Client: What surface of the target does this binder cover?

Consultant: It covers a patch of helices and loops on Type-4 uracil-DNA glycosylase, an enzyme that removes uracil from DNA. The patch mixes arginines, polar side chains and a few nonpolar spots. The effects on binding are estimated from computed structures, and none has been tested experimentally.

Client: The target sequence is: MEDIEKELEKLSLQIKSCDKCPLYKNRKNAVPGEGNWKNRIMIIGEAPGFNEDEQGRPFVGRAGKLLEEFLSSIGKRREDLFITNVVKCRPPNNRQPDEDEIKICTCLYLDKQIELIKPKLIICLGNVSANYIFKKFGLKFESMNKQHGKVSSVSNLFIQTKIIATYHPAAILRNQNLMPIAKADWEIIKEVIDSLS

The starting minibinder, 79 residues long, is: SSFMNEYYQRIVKLLKKFGKKYKEEFKKAEDKEDFASKVLDGFVEWLESEGIEYPEEFEPYLLDSMLDALFAKDESFYD

This is the structural model for those sequences.
Amino acid sequence: MEDIEKELEKLSLQIKSCDKCPLYKNRKNAVPGEGNWKNRIMIIGEAPGFNEDEQGRPFVGRAGKLLEEFLSSIGKRREDLFITNVVKCRPPNNRQPDEDEIKICTCLYLDKQIELIKPKLIICLGNVSANYIFKKFGLKFESMNKQHGKVSSVSNLFIQTKIIATYHPAAILRNQNLMPIAKADWEIIKEVIDSLS
Amino acid sequence: SSFMNEYYQRIVKLLKKFGKKYKEEFKKAEDKEDFASKVLDGFVEWLESEGIEYPEEFEPYLLDSMLDALFAKDESFYD
């Protein structure tokens, strides 16, 4: 509906001016997320990095280019799905977002984005995203090593979705031994996407 | 955790110090991220030679921290 598009844009404007957790103090640009919500596929990373903070866009640095390569390998472009992060503002000194920052930002924004988009598939990139999303849907996340590439199906009164976790592209860039593992995960993702009508 | 964030910031402090000597060459580099990645490889080798280790969980963050270090303006009063 056109109301979903307007509500997502309203959230994006709120994110861009947000001052509700300490992360706003050091960001250059908040990063609401971008892409096509109508295909009902969400990619959720951890937090904006250096290039994302500069541009206000998700996954536009070297890790983002690797993500685009994975998407291309399964016949998709970044414009075919909705890409965002658990937190919308870059943590200072490039640290991991802490638990309070995650709680505030997801309660205000990510949870509402998920509610509006009603994704049929959520792809979690890295531990922070997987931990949050699995907990949100009543699933346990122990480790990326044990659970990458495994598809979980959840259904409740408000959402029917599949959830899959895989390694964050930034981790793969630093450990090339993860590349064949990630490629196999993206083939599984392709099979899931193909199974969505 | 607070301890892991503090430990990461100690590694970042060393990374900034190491990267400082490459800032002039970085300004001339055509591919900034590739240059930063190579400086980071050198930094990791230097840490190993000093017997300094860090948790593998830090790996995904290091390139962006090196970019911060290489793009940082020199210490000068209120530039």
């Amino acid at each position: 509906m056109e109301d979903i598009e307007k509500e997502l844009e309203k959230l994006s404007l709120q994110i861009k001016s947000c001052d509700k957790c300490p992360l706003y103090k050091n960001r250059k640009n908040a990063v609401p997320g971008e892409g096509n919500w109508k295909n009902r596929i969400m990619i959720i990373g951890e937090a904006p990095g250096f290039n994302e903070d500069e541009q206000g866009r998700p996954f536009v640095g070297r890790a983002g280019k690797l993500l685009e390569e994975f998407l291309s390998s399964i016949g998709k472009r970044r414009e075919d799905l909705f890409i965002t992060n658990v937190v919308k503002c870059r943590p200072p000194n490039n640290r991991q977002p802490d638990e309070d920052e995650i709680k505030i930002c997801t309660c205000l924004y990510l949870d509402k984005q998920i509610e509006l988009i009603k994704p049929k598939l959520i792809i979690c990139l890295g531990n922070v995203s997987a931990n949050y999303i699995f907990k949100k849907f009543g699933l346990k996340f122990e480790s990326m090593n044990k659970q990458h590439g495994k598809v979980s199906s959840v259904s409740n009164l408000f959402i029917q979705t599949k959830i899959i976790a895989t390694y964050h592209p930034a981790a793969i860039l630093r450990n090339q031994n993860l590349m064949p593992i990630a490629k196999a995960d993206w083939e599984i993702i392709k099979e899931v996407i193909d199974s969505l009508s | 955790s607070s301890f892991m964030n503090e430990y990461y910031q100690r590694i970042v402090k060393l990374l900034k110090k190491f990267g400082k000597k490459y800032k002039e060459e970085f300004k001339k580099a055509e591919d900034k991220e590739d240059f930063a990645s190579k400086v980071l490889d050198g930094f990791v080798e230097w840490l190993e030679s000093e017997g300094i280790e860090y948790p593998e969980e830090f790996e995904p963050y290091l390139l962006d921290s090196m970019l911060d270090a290489l793009f940082a303006k020199d210490e000068s009063f209120y530039d």

How does the mutant with E6K and V44L fare?

Consultant: Binder E6, in helix 1, has no lasting target contact, and V44, in helix 2, only grazes target R174. The pair is predicted to boost binding greatly and becomes the working design. Neither new residue adds a contact, but binder Y8 now engages target N93, N94 and R95, while binder N5 and L40 stop resting against target R95 and R174, respectively. The binder may settle differently, though neither swap can be credited alone.

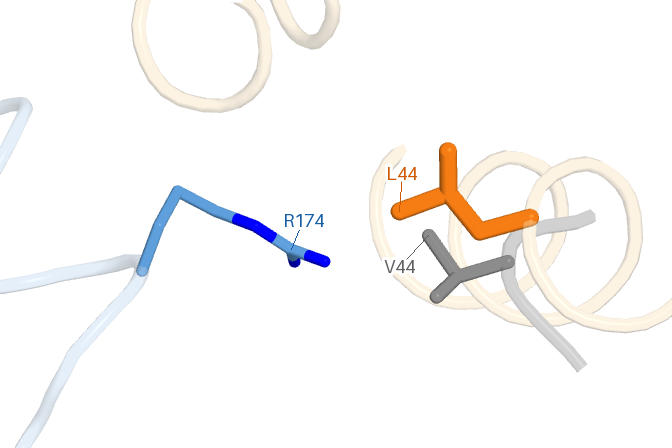
V44L is shown beside target R174, with the old side chain gray, the new one orange and target residues blue. The close-ups each come from a single predicted structure, whose polar contacts are dashed; a bond that most other predictions lack is treated as absent in the text.

Client: What about F71S?

Consultant: Binder F71, in helix 3, lies against target F50. Serine is predicted to boost binding, so it joins the working design. It still touches F50, while binder E33 gains contact with target G61 and binder L40 returns to target R174. A smaller side chain may let the binder seat more comfortably.

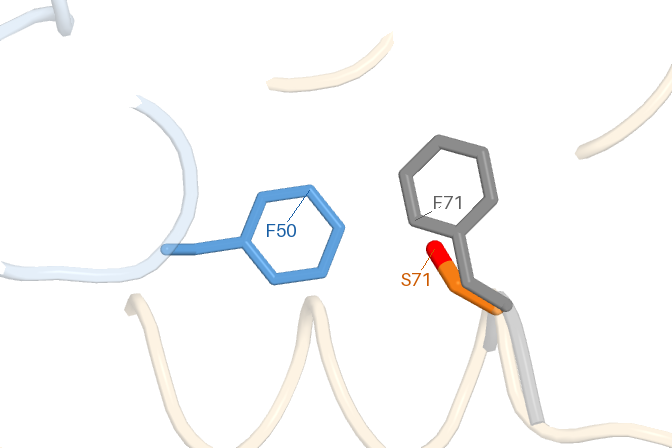
F71S is shown with target F50.

Client: And N5K together with Y61T?

Consultant: Binder N5, in helix 1, hydrogen-bonds to target D98. Binder Y61, in helix 3, nestles against target E46, R95 and Q96, hydrogen-bonds to E46 and Q96, and makes a backbone hydrogen bond with target N94. This mutant is predicted to diminish binding sharply, and the working design stands. No reliable bound arrangement emerges. Threonine probably cannot match tyrosine's reach, but the two swaps' effects cannot be separated.

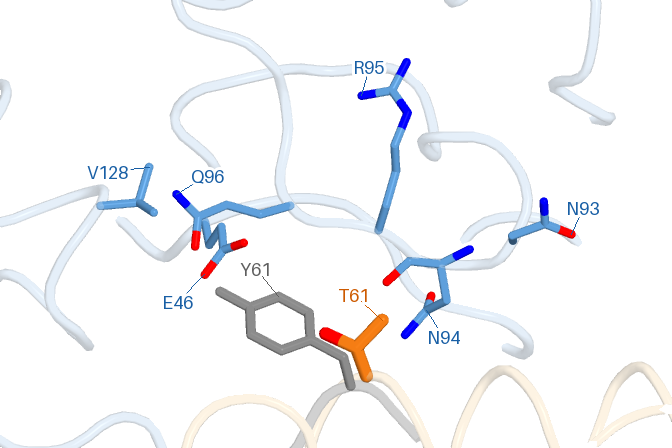
Y61T is overlaid on the working design's pose, with target E46, N93, N94, R95, Q96 and V128.

Client: What does E33D do?

Consultant: Binder E33, in helix 2, touches target G61 and R62 and hydrogen-bonds to target N51 and the R62 backbone. Predicted binding is essentially unchanged, so E33 stays. Aspartate keeps the N51 bond and still touches R62, which may be enough, although the other contacts lapse, as does that of binder L40 with target R174.

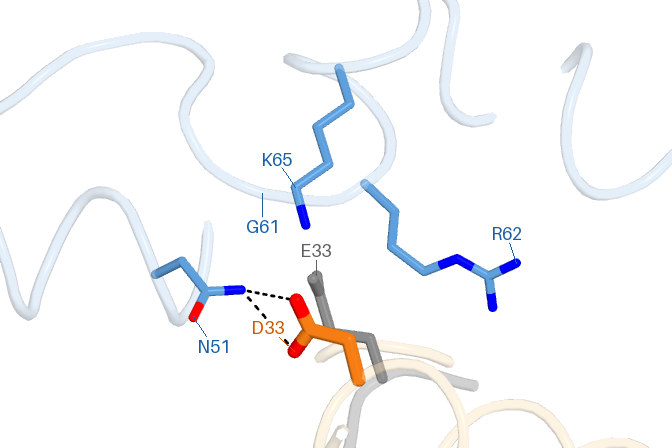
E33D is shown with target N51, G61, R62 and K65.

Client: How about Y61E?

Consultant: Binder Y61 holds its ring against target E46, R95 and Q96. Glutamate there is predicted to diminish binding severely and is not kept. The complex is too uncertain to assign contacts. Losing the ring and placing a negative charge near target E46 could both contribute.

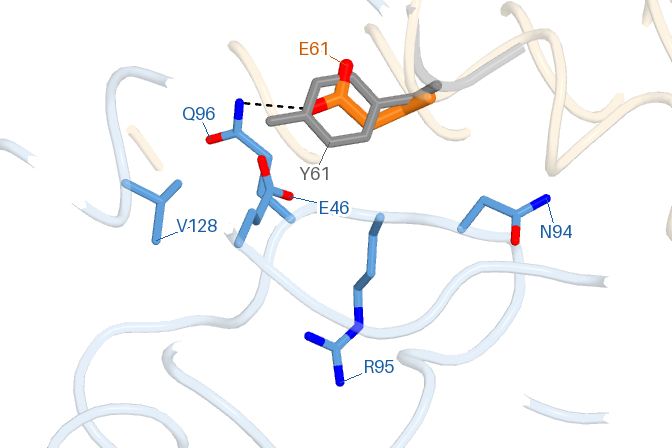
Y61E is shown with target E46, N94, R95, Q96 and V128.

Client: Suppose N5L is paired with Y61G?

Consultant: These swaps replace the binder's partners for target D98 and for the site around target E46 and Q96. Together they are predicted to diminish binding greatly, so neither is carried forward. The binder has no dependable placement. Glycine offers no side chain to fill the tyrosine's space, a plausible cause, though N5L may share responsibility.

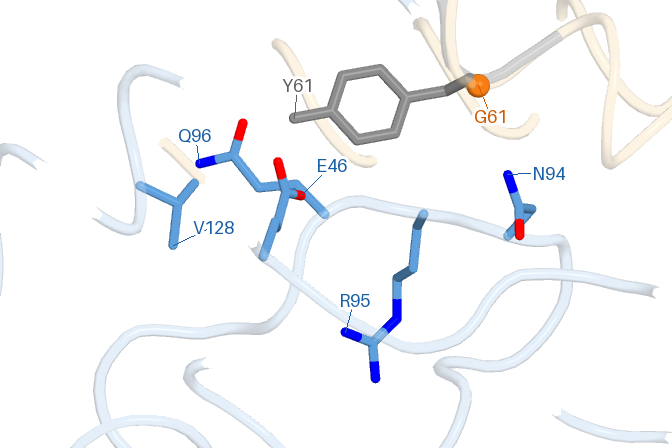
Y61G is overlaid on the working design's pose, with target E46, N94, R95, Q96 and V128.

Client: What happens with Y8D and L67Y?

Consultant: Binder Y8, in helix 1, hydrogen-bonds to the backbone of target N93 and N94 and leans on N94 and R95. Binder L67, in helix 3, meets target F50. The combination is predicted to diminish binding steeply and is set aside. Its contacts cannot be read with confidence. Aspartate may be too short for the loop, or tyrosine may crowd F50.

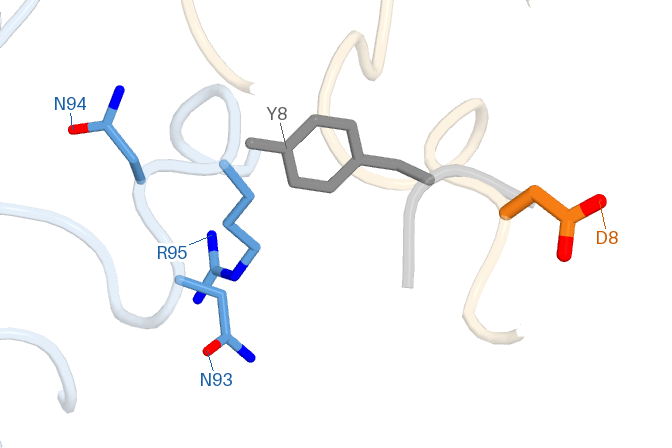
Y8D is overlaid on the working design's pose, with target N93, N94 and R95.

Client: And S71T with Y78F?

Consultant: Binder S71 touches target F50, while Y78, in a binder loop, has no regular partner on the target. Though conservative, these swaps are predicted to diminish binding heavily, and both are dropped. No trustworthy pose results, so contacts cannot explain the loss or say which swap matters.

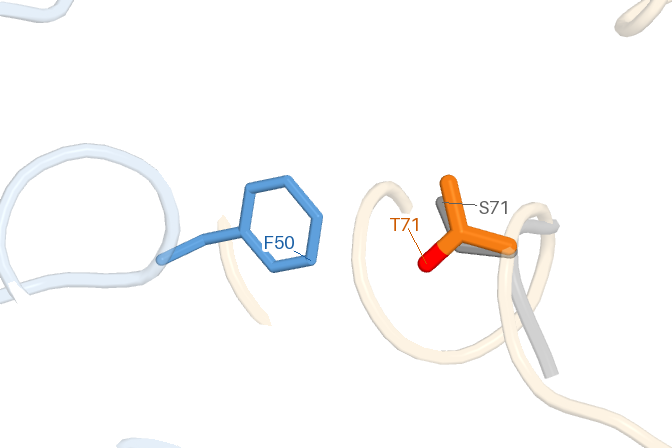
S71T is shown beside target F50.

Client: What of K16H plus D34Y?

Consultant: Binder K16, in helix 1, hydrogen-bonds to target N93, and binder D34, in helix 2, forms a salt bridge with target R62. Replacing both is predicted to diminish binding greatly, leaving the working design as it is. Neither new residue keeps a stable target contact. Histidine probably lacks lysine's reach, and tyrosine has no charge to attract arginine, but their shares of the loss are unknown.

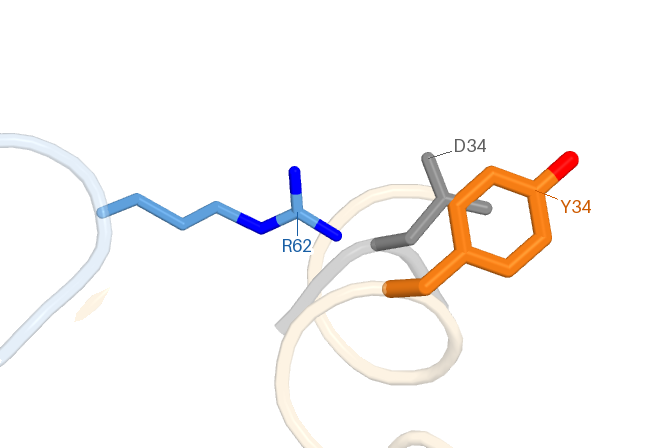
D34Y is shown with target R62.

Client: How does L40D compare?

Consultant: Binder L40, in helix 2, rests against target R174. Aspartate is predicted to diminish binding sharply, so leucine stays. D40 does form a salt bridge with R174, and binder P60 also reaches that arginine. However, binder E59 loses its own bridge to R174, and binder E33 loses target G61 and its bond to the R62 backbone. The new charge may draw the arginine away from an existing partner and shift the interface.

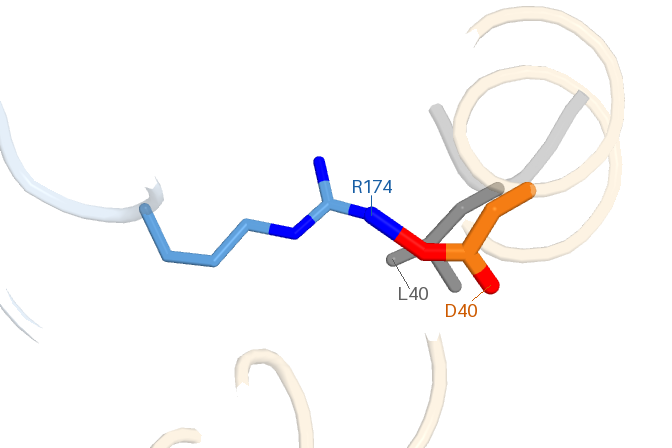
L40D is shown beside target R174.

Client: What about P60I with L63H?

Consultant: Both sit in binder helix 3, where P60 covers target A170 and A171 and L63 just brushes target R62. This mutant is predicted to boost binding and becomes the working design. I60 covers the same alanines, and H63 hydrogen-bonds to R62. In exchange, binder D34 loses its salt bridge to R62, and binder E33 loses target G61 and the R62 backbone bond. Isoleucine may suit the nonpolar patch, and histidine offers a polar partner that leucine cannot, but either could account for the gain.

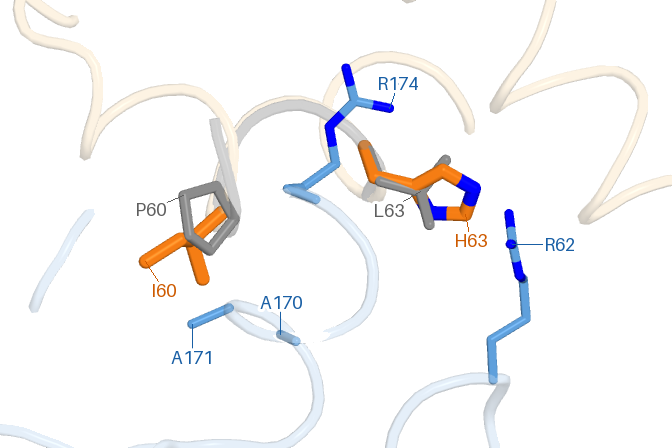
P60I and L63H are shown with target R62, A170, A171 and R174.

Client: And S71E?

Consultant: Binder S71 now only skims target F50. The swap is predicted to diminish binding severely and is not adopted. Glutamate makes fuller contact with F50, but binder S37 loses a hydrogen bond to target R62, and binder Y61 comes away from target R95. As with phenylalanine, a side chain larger than serine may interfere with seating elsewhere.

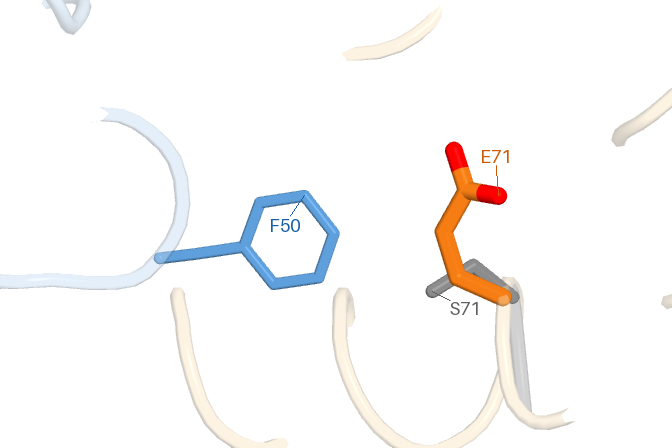
S71E is shown with target F50.

Client: What does Y61R give?

Consultant: Binder Y61 still hydrogen-bonds to target E46 and Q96 and lies along R95. Arginine is predicted to diminish binding, so tyrosine remains. R61 forms a salt bridge with E46 and keeps contact with target N94, R95 and Q96, while binder S37 loses its bond to target R62. A long, flexible side chain seems to replace only part of what the rigid ring provides.

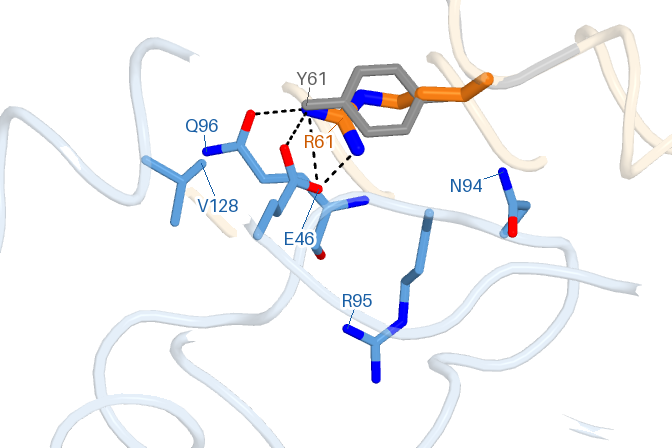
Y61R is shown with target E46, N94, R95, Q96 and V128.

Client: How about Y8H?

Consultant: Binder Y8 lies across target N93, N94 and R95, bonding to the backbone of the first two. Putting histidine there is predicted to diminish binding, and the working design keeps Y8. H8 retains the N93 backbone bond and touches R95, but lets go of N94. Binder Q9 also loses its bond to N93, while binder N5 picks up R95. The smaller ring probably spans less of the loop.

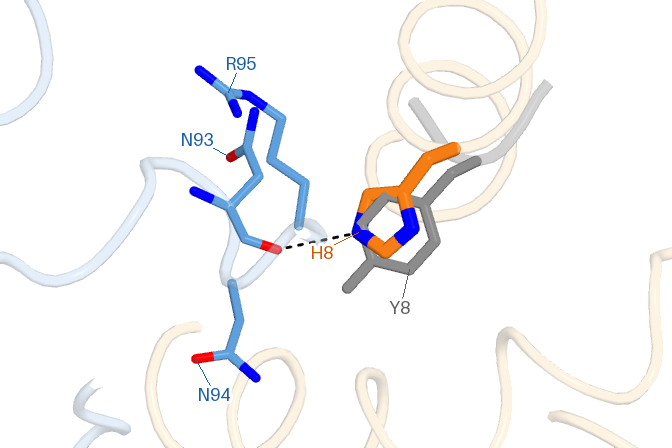
Y8H is shown with target N93, N94 and R95.

Client: And D34R combined with S71L?

Consultant: Binder D34 and S71 make only glancing contact with target R62 and F50, respectively. Changing both is predicted to diminish binding greatly, and neither swap is kept. The bound position is uncertain. Arginine might repel R62, and leucine might be too bulky beside F50, but neither effect is isolated.

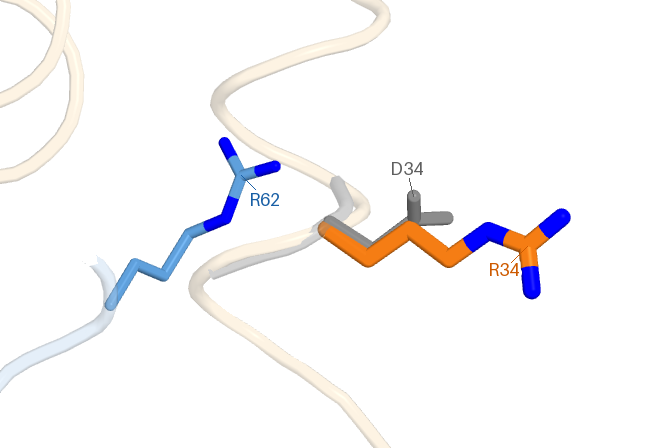
D34R is shown beside target R62.

Client: Which design ranks highest overall?

Consultant: The one carrying E6K, V44L, P60I, L63H and F71S. Its interface is modelled with confidence, and its predicted binding is far better than the starting design's.

Its sequence is: SSFMNKYYQRIVKLLKKFGKKYKEEFKKAEDKEDFASKVLDGFLEWLESEGIEYPEEFEIYLHDSMLDALSAKDESFYD

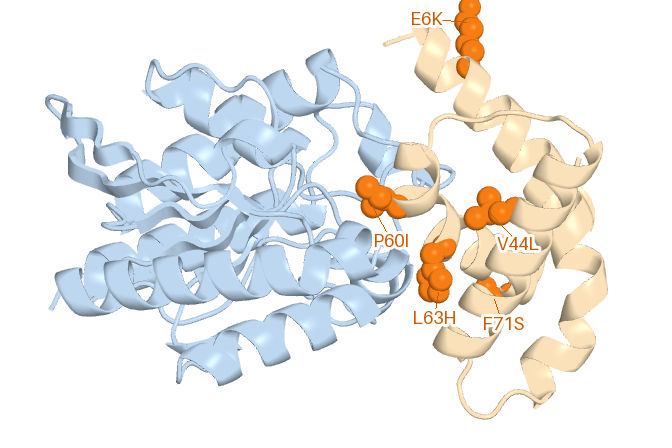
The whole final complex is shown with the target pale blue, the binder pale orange and side chains that differ from the start as orange spheres.

Client: So what does this target want from a binder?

Consultant: The predictions favor tyrosines at binder positions 8 and 61, combining ring contact with hydrogen bonds along the target loop from N93 to Q96, with Y61 also reaching target E46. Binder Q9, V12, K16 and S65 add support at target N93.

Around the target's arginines, the favored design places acidic D41 and E59 at R174, acidic D68 at R90, and polar S37 and H63 at R62. Its nonpolar I60 covers target A170 and A171, and its L67 and D64 meet target F50. Most of these roles rest on modelled contacts rather than single swaps. Either acidic side chain serves at binder position 33, facing target N51.

The predictions also favor leucine at binder position 40 and a small serine at 71. They argue against replacing either interface tyrosine, adding bulk at 71, or adding a salt bridge at the expense of established contacts.